# A minibinder against a Filimonas receiver domain

An isoleucine lay at the centre of the binding site, with hydrophobic neighbours on one side, basic residues farther along its helix and a loop alongside. It belonged to the target, a response regulator receiver domain-containing protein from Filimonas.

Target sequence: MLEKPYRLGIIDDDQVYQLILKKTFERTQPGKSVLQFFNGEEAIDFFKSCTIPVHELPDVLLVDINMPYMNGWQFLEALELLSFAHEYNPDIHIISSSPANEDIALAHQYRRVTSYIVKPITKDKLASIIAKA

Starting minibinder, 77 residues: MPGIKSGKDLTKEDIEEILKSIENGSDDLIKALEKVVDEEKKGYIEDIRDFREDVVAGKNKEESLFLIRLALLMIKQ

The two are predicted to dock like this:
Amino acid sequence: MLEKPYRLGIIDDDQVYQLILKKTFERTQPGKSVLQFFNGEEAIDFFKSCTIPVHELPDVLLVDINMPYMNGWQFLEALELLSFAHEYNPDIHIISSSPANEDIALAHQYRRVTSYIVKPITKDKLASIIAKA
Amino acid sequence: MPGIKSGKDLTKEDIEEILKSIENGSDDLIKALEKVVDEEKKGYIEDIRDFREDVVAGKNKEESLFLIRLALLMIKQ
């Protein structure tokens, strides 16, 4: 099997955090790349129009909740409407600055969401979720 | 860093002092900062310590110092 170009996808509008997270990933996963989107619409547009085979799409998605226009919950719902949604089953982890129990409980109602992570994710936690996928 | 009661009180001068301290091999200012960082920002102290390991090891020094600066800005936010 050919090594896929991306293991991790990140959907988060915080450009500074995205850079920190990209470098953390690259240092713990040498030779691998991250697929980054800075809003939900950008990510959905990519998935709708991409020519990448489904098996080459990221195995793990980190999805921020608090994004303008299309928030993380709306992104998750839009992801389910993709034509290949039933073929694409990534591990999805919510990332958020909010430790609020209501948000955590809501995340657990989404069957495809594996966990809820309060920002920032540690390098050990990031390595762990990549290894399990 | 006299008079700092919160990570949000970090000035540009404080950030430069912390970076210089790290470059000189000290973690005293990181420890002091950790005591005043808001609970929701404490994870960025871990990022700072992780990148500091590369500075101390002489690996990717300039990039690692830049990433530490970014983490300090996240604490200040």

This isoleucine, I20, and its surroundings faced binder helices 3 and 4. Each round applied one or more swaps to the best design so far, called the parent. All structures and changes in binding came from computation, not measurement.

## Helix 3 and the target loop

Round 1 introduced D47H, which was predicted to strengthen the interaction greatly. The aspartate on helix 3 had only grazed target I20, P120 and I121. Histidine settled against target I20, T24 and T122 and hydrogen-bonded to the I121 backbone, while binder Y44 also reached I20. The ring probably filled the space while satisfying a backbone polar group, without the cost of burying a carboxylate. H47 was carried forward.

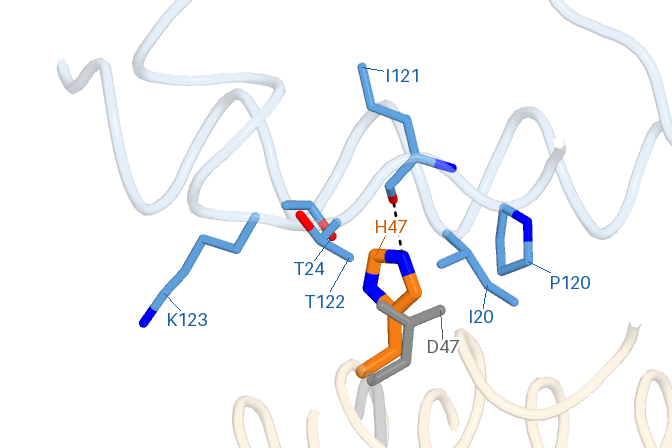
D47H, with the old side chain in gray, the new one in orange and target I20, T24 and P120 to K123 in blue. Throughout, dashed lines are the polar contacts of just the one model drawn; some don't hold up in repeat predictions, and the text doesn't count them.

In round 2, modelled binding under G43W+D54Q was severely impaired. Binder G43 had lain at the edge of target P120, and binder D54 had formed a salt bridge with target R27. The variant could not be placed reliably, so its contacts were unknown. Tryptophan may have crowded the loop, or the neutral glutamine may have cost a useful charge pair.

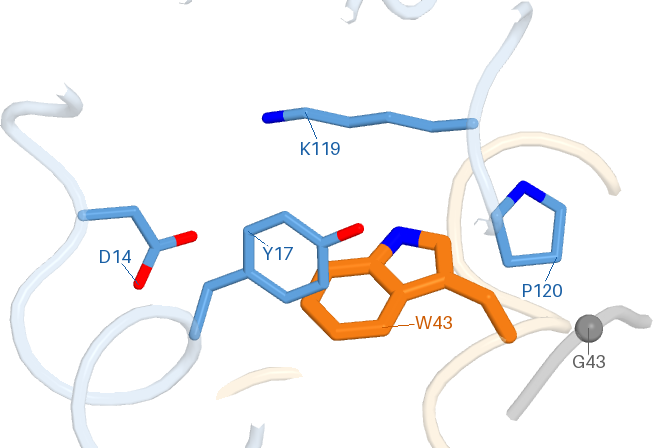
G43W beside target D14, Y17, K119 and P120.

The Y44L+L70M variant of round 3 lost much of its predicted affinity. In the parent, Y44 had rested on target Y17, I20 and P120, and L70 of helix 4 on target V16, L19 and I20. No dependable arrangement emerged for the variant. Both replacements were hydrophobic, suggesting that shape mattered at one position or both.

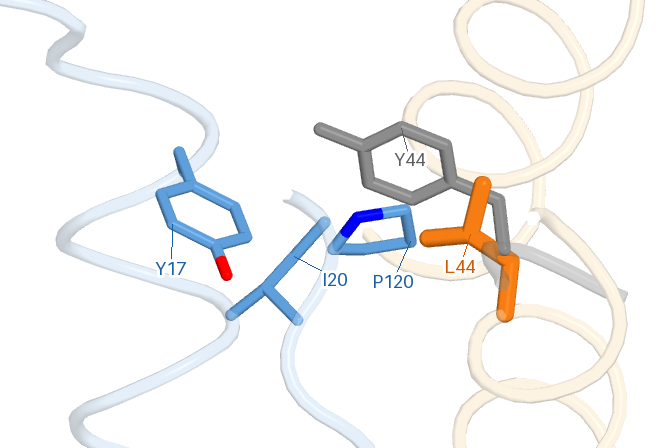
Y44L with target Y17, I20 and P120.

## Helix 4 and the hydrophobic patch

With A71L in place in round 4, computed binding was far weaker than for the parent. Leucine pressed on target I20, which alanine had scarcely reached, and binder F51 and L67 gained contacts too. However, binder Y44 lost its hold on target Y17 and I20. The added bulk apparently shifted the interface at the tyrosine's expense.

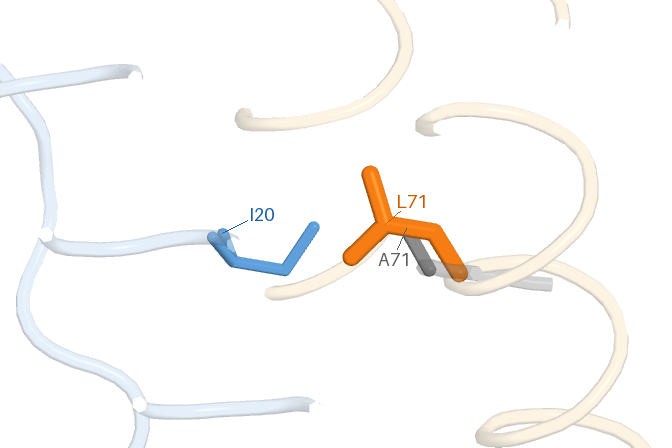
A71L next to target I20.

Round 5 built in H47D+A71T, giving the target what was expected to be a much looser partner. Restoring aspartate removed the histidine's packing and its bond to the target I121 backbone, while threonine, like alanine, only brushed target I20. A new contact between binder M74 and target Y17 did not compensate. The reversal of round 1 could account for the loss, leaving the threonine's effect unclear.

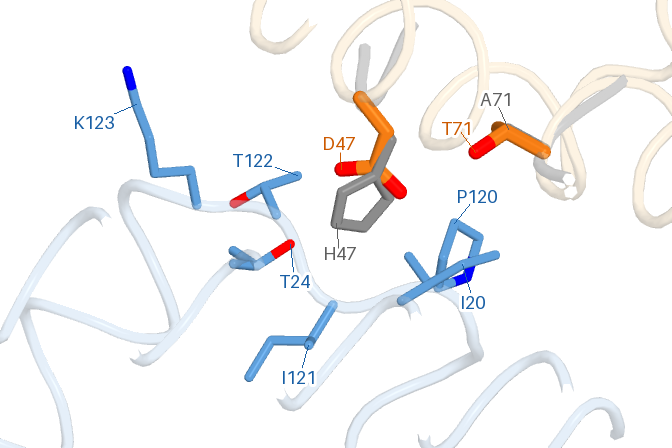
H47D+A71T among target I20, T24 and P120 to K123.

The E40D+L70A pair in round 6 weakened the predicted interaction. Binder position 40 stayed on the fringe of target K119 and P120 with either acid. Alanine at 70 kept contact with target I20 but gave up V16 and L19, although binder F66 and L67 picked up L19. Thinner coverage of the hydrophobic patch seemed the likelier cause, though the swaps were not separated. The parent still carried only D47H.

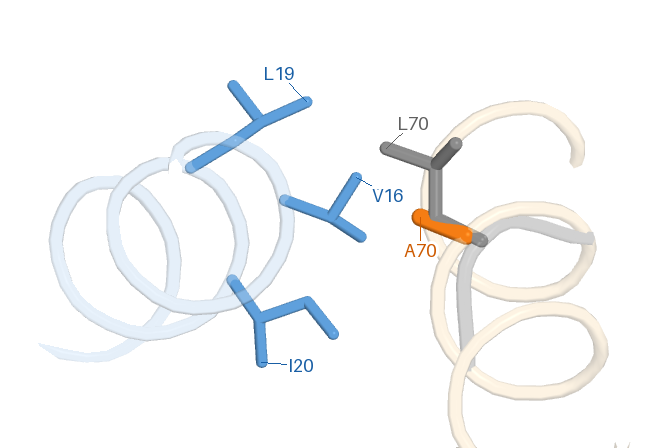
L70A facing target V16, L19 and I20.

## The polar contacts of helix 3

Predicted binding under E40R+D50G, in round 7, was improved. Arginine only skirted target P99, K119 and P120. Glycine gave up the aspartate's packing and salt bridge with target K123, and its backbone hydrogen-bonded to target R27, which lost its bridge to binder E63. Binder E46 gained hydrogen bonds to the backbone of target K123 and D124, despite the nearby negative charge of D124. Removing a side chain may have let helix 3 seat more closely, but neither swap was tested alone. Both entered the parent.

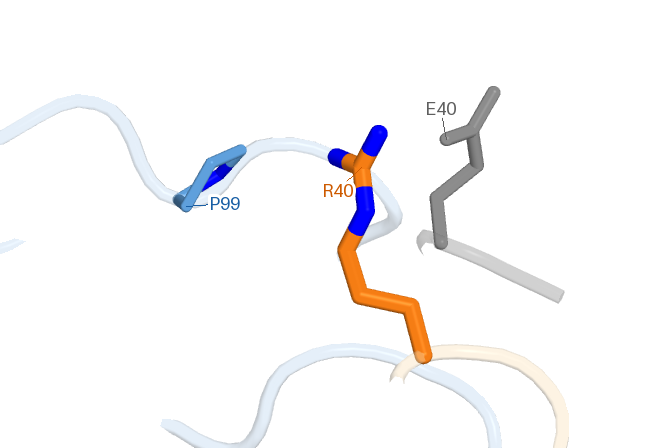
E40R near target P99.

In round 8, the E46S+L67Q variant suffered a large loss of computed affinity. Serine fell short of the glutamate's packing on target T122 and its bonds to the K123 and D124 backbone. On helix 4, glutamine retained target K23 but lost L19, and binder F51 came away from target I20 and T24. Either the shorter reach at 46 or the polar amide at 67 could have been responsible.

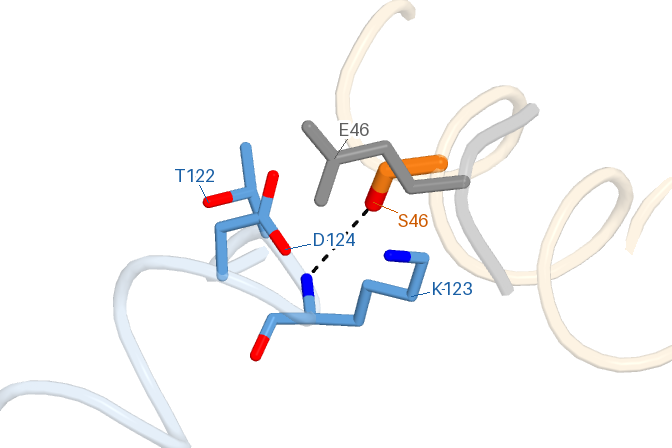
E46S beside target T122, K123 and D124.

With H47M in round 9, modelled binding fell far below the parent's. By then the histidine lay against target I20, T24 and K123 and hydrogen-bonded to both T24 and the I121 backbone. Methionine touched target I20 and P120 but made neither bond, and binder E46 lost its bonds to the target backbone as well. Hydrophobic bulk alone seemed insufficient at this partly polar spot.

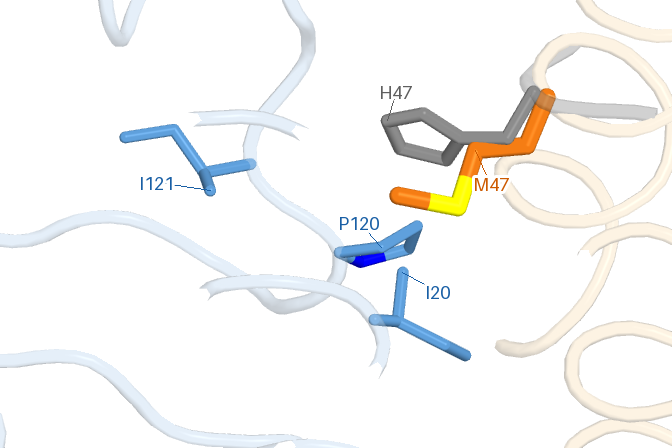
H47M, with the old binder laid onto the new pose, near target I20, P120 and I121.

## Along helix 4

L67I, in round 10, was predicted to make the binder a looser partner. Isoleucine kept the leucine's contacts with target L19 and K23 and added I20, while binder L70 regained target L19 and I20. Binder F51, however, lost I20. Branching closer to the backbone may have disturbed the way neighbouring side chains shared that residue.

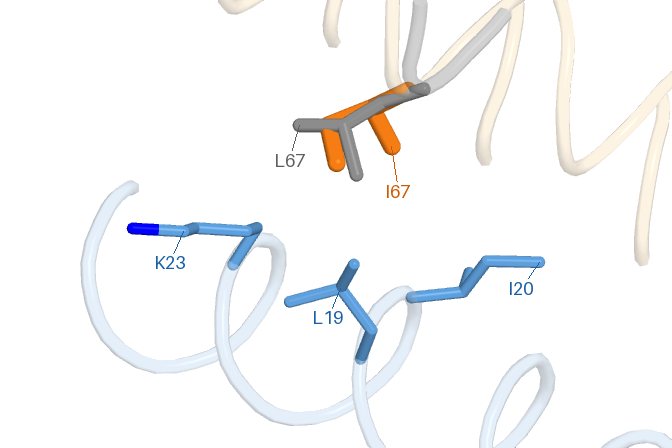
L67I against target L19, I20 and K23.

Round 11 brought R40A+L67F, which greatly weakened the computed interaction. Alanine at 40 remained marginal to the target loop, as arginine had been. Phenylalanine met target L19 and K23 just as leucine had, and binder L70 again reached target L19 and I20. These contacts did not explain the loss or assign it to either swap.

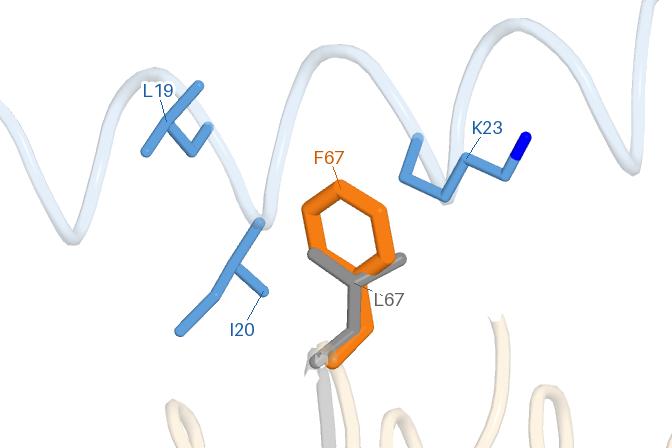
L67F against target L19, I20 and K23.

Under P2L+M74K in round 12, predicted binding was improved. Binder position 2, in a loop, had no lasting contact with the target before or after. Lysine at 74 preserved the methionine's packing on target V16 and added a salt bridge to target D14. Its hydrocarbon stem and charged tip plausibly suited this boundary between hydrophobic and acidic surface, although a contribution from P2L could not be excluded. Both swaps were kept.

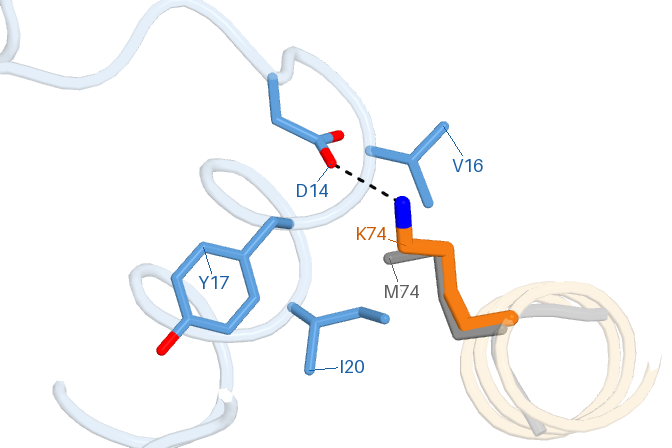
M74K with target D14, V16, Y17 and I20.

The K74A variant of round 13 lost a great deal of modelled affinity. Alanine reached neither target D14 nor V16, and binder L70 also slipped off V16. This single swap supported a role for the lysine, but it removed charge and packing together and so did not reveal the share of each.

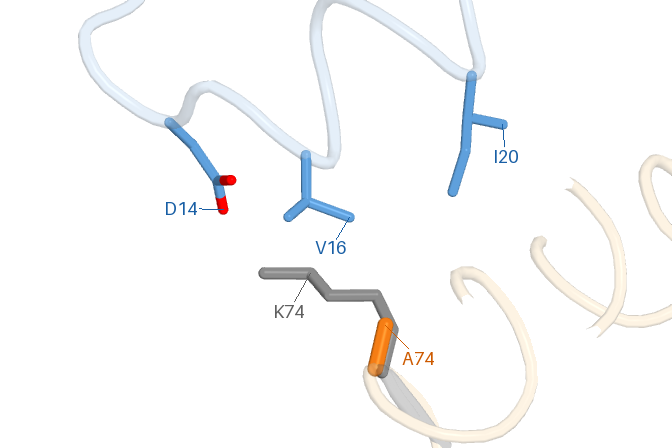
K74A with target D14, V16 and I20.

## Around the central isoleucine

With Y44N+F51Y in round 14, binding was expected to be far weaker than for the parent. Binder Y44 had covered target Y17, I20 and P120, and binder F51 had spanned target I20, K23, T24 and R27. The variant yielded no trustworthy complex. Loss of the ring at 44 would fit round 3, but a hydroxyl at 51 might also have been hard to accommodate.

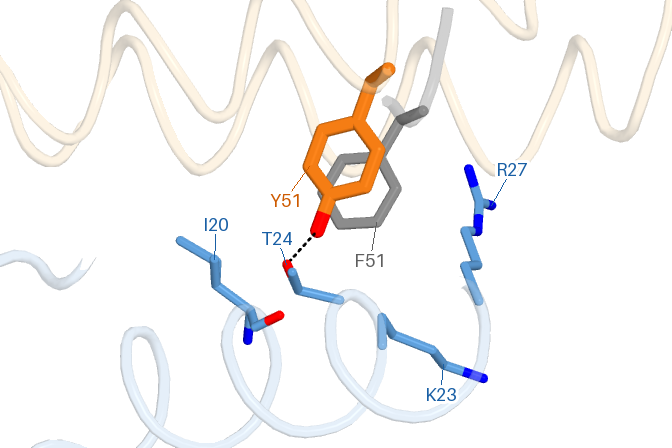
F51Y among target I20, K23, T24 and R27.

Round 15 engineered A71L into the newer parent, and the target was predicted to find it a looser partner. Leucine again turned a glancing contact with target I20 into packing, and binder Y44 again lost that residue. Target R27 exchanged binder G50 and E53 for E63 and S64. The penalty was milder than in round 4, but its recurrence suggested that bulk at 71 competed with the tyrosine.

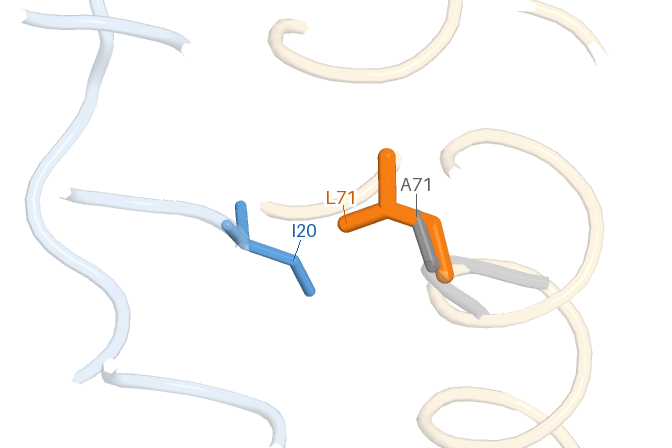
A71L beside target I20.

In round 16, H47N sharply weakened the predicted interaction. Asparagine only skimmed target I20, T24, P120 and I121, reproducing neither the histidine's packing nor its hydrogen bonds. Binder Y44 lost target I20, and binder E46 and G50 lost their bonds to target D124 and R27, respectively; new polar contacts elsewhere did not make up for this. Taken with aspartate and methionine, the result implied that position 47 needed both bulk and hydrogen bonding.

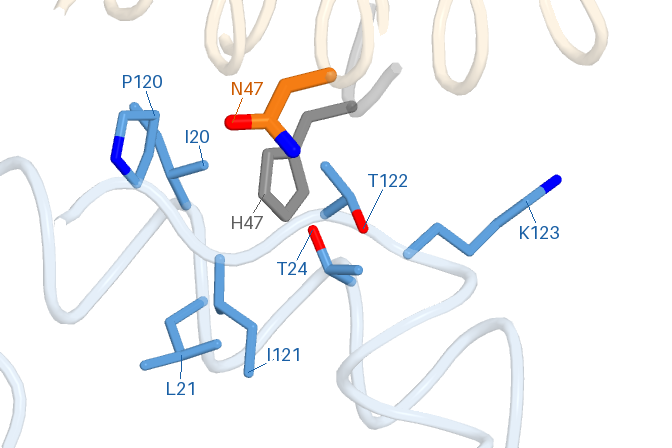
H47N among target I20, L21, T24 and P120 to K123.

## The interface as a whole

The best design was that of round 12, carrying P2L+E40R+D47H+D50G+M74K. It was predicted to bind far better than the starting design, and its interface was modelled with confidence.

Final sequence: MLGIKSGKDLTKEDIEEILKSIENGSDDLIKALEKVVDERKKGYIEHIRGFREDVVAGKNKEESLFLIRLALLKIKQ

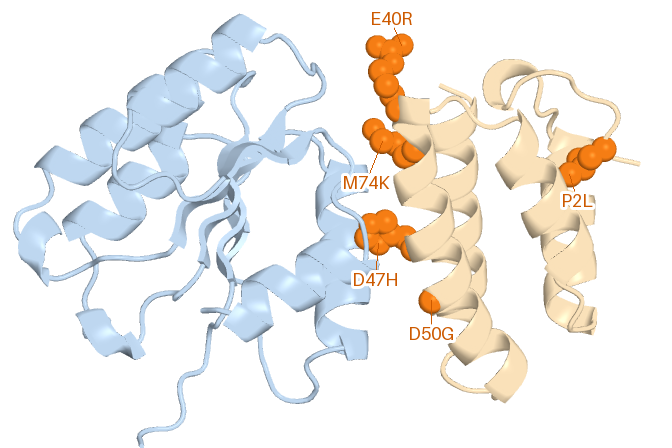
The final complex, with the target in pale blue, the binder in pale orange and side chains that differ from the start as orange spheres.

The predictions favoured a binder that surrounded target I20 without crowding it. The clearest preference was for histidine at binder position 47, which packed against the target helix while bonding to T24 and the loop backbone. The aromatic binder residues Y44 and F51 completed this centre, although they were changed only in paired swaps. On helix 4, the models preferred leucine at 67 and 70 over target L19 and V16, a small alanine at 71, and lysine at 74 to reach target D14 across V16.

At the polar edge, the favoured design used binder E46 to reach the backbone of target K123 and D124, binder E53 and D54 to pair with target R27, and binder E63 to pair with target K23. Glycine at 50 was favoured together with arginine at 40. The predictions argued against replacing the histidine with a merely polar or merely hydrophobic residue, removing the ring at 44, shortening 46, 70 or 74, or adding bulk at 71 and possibly 43. Extra packing on target I20 was disfavoured when it displaced an aromatic side chain already there.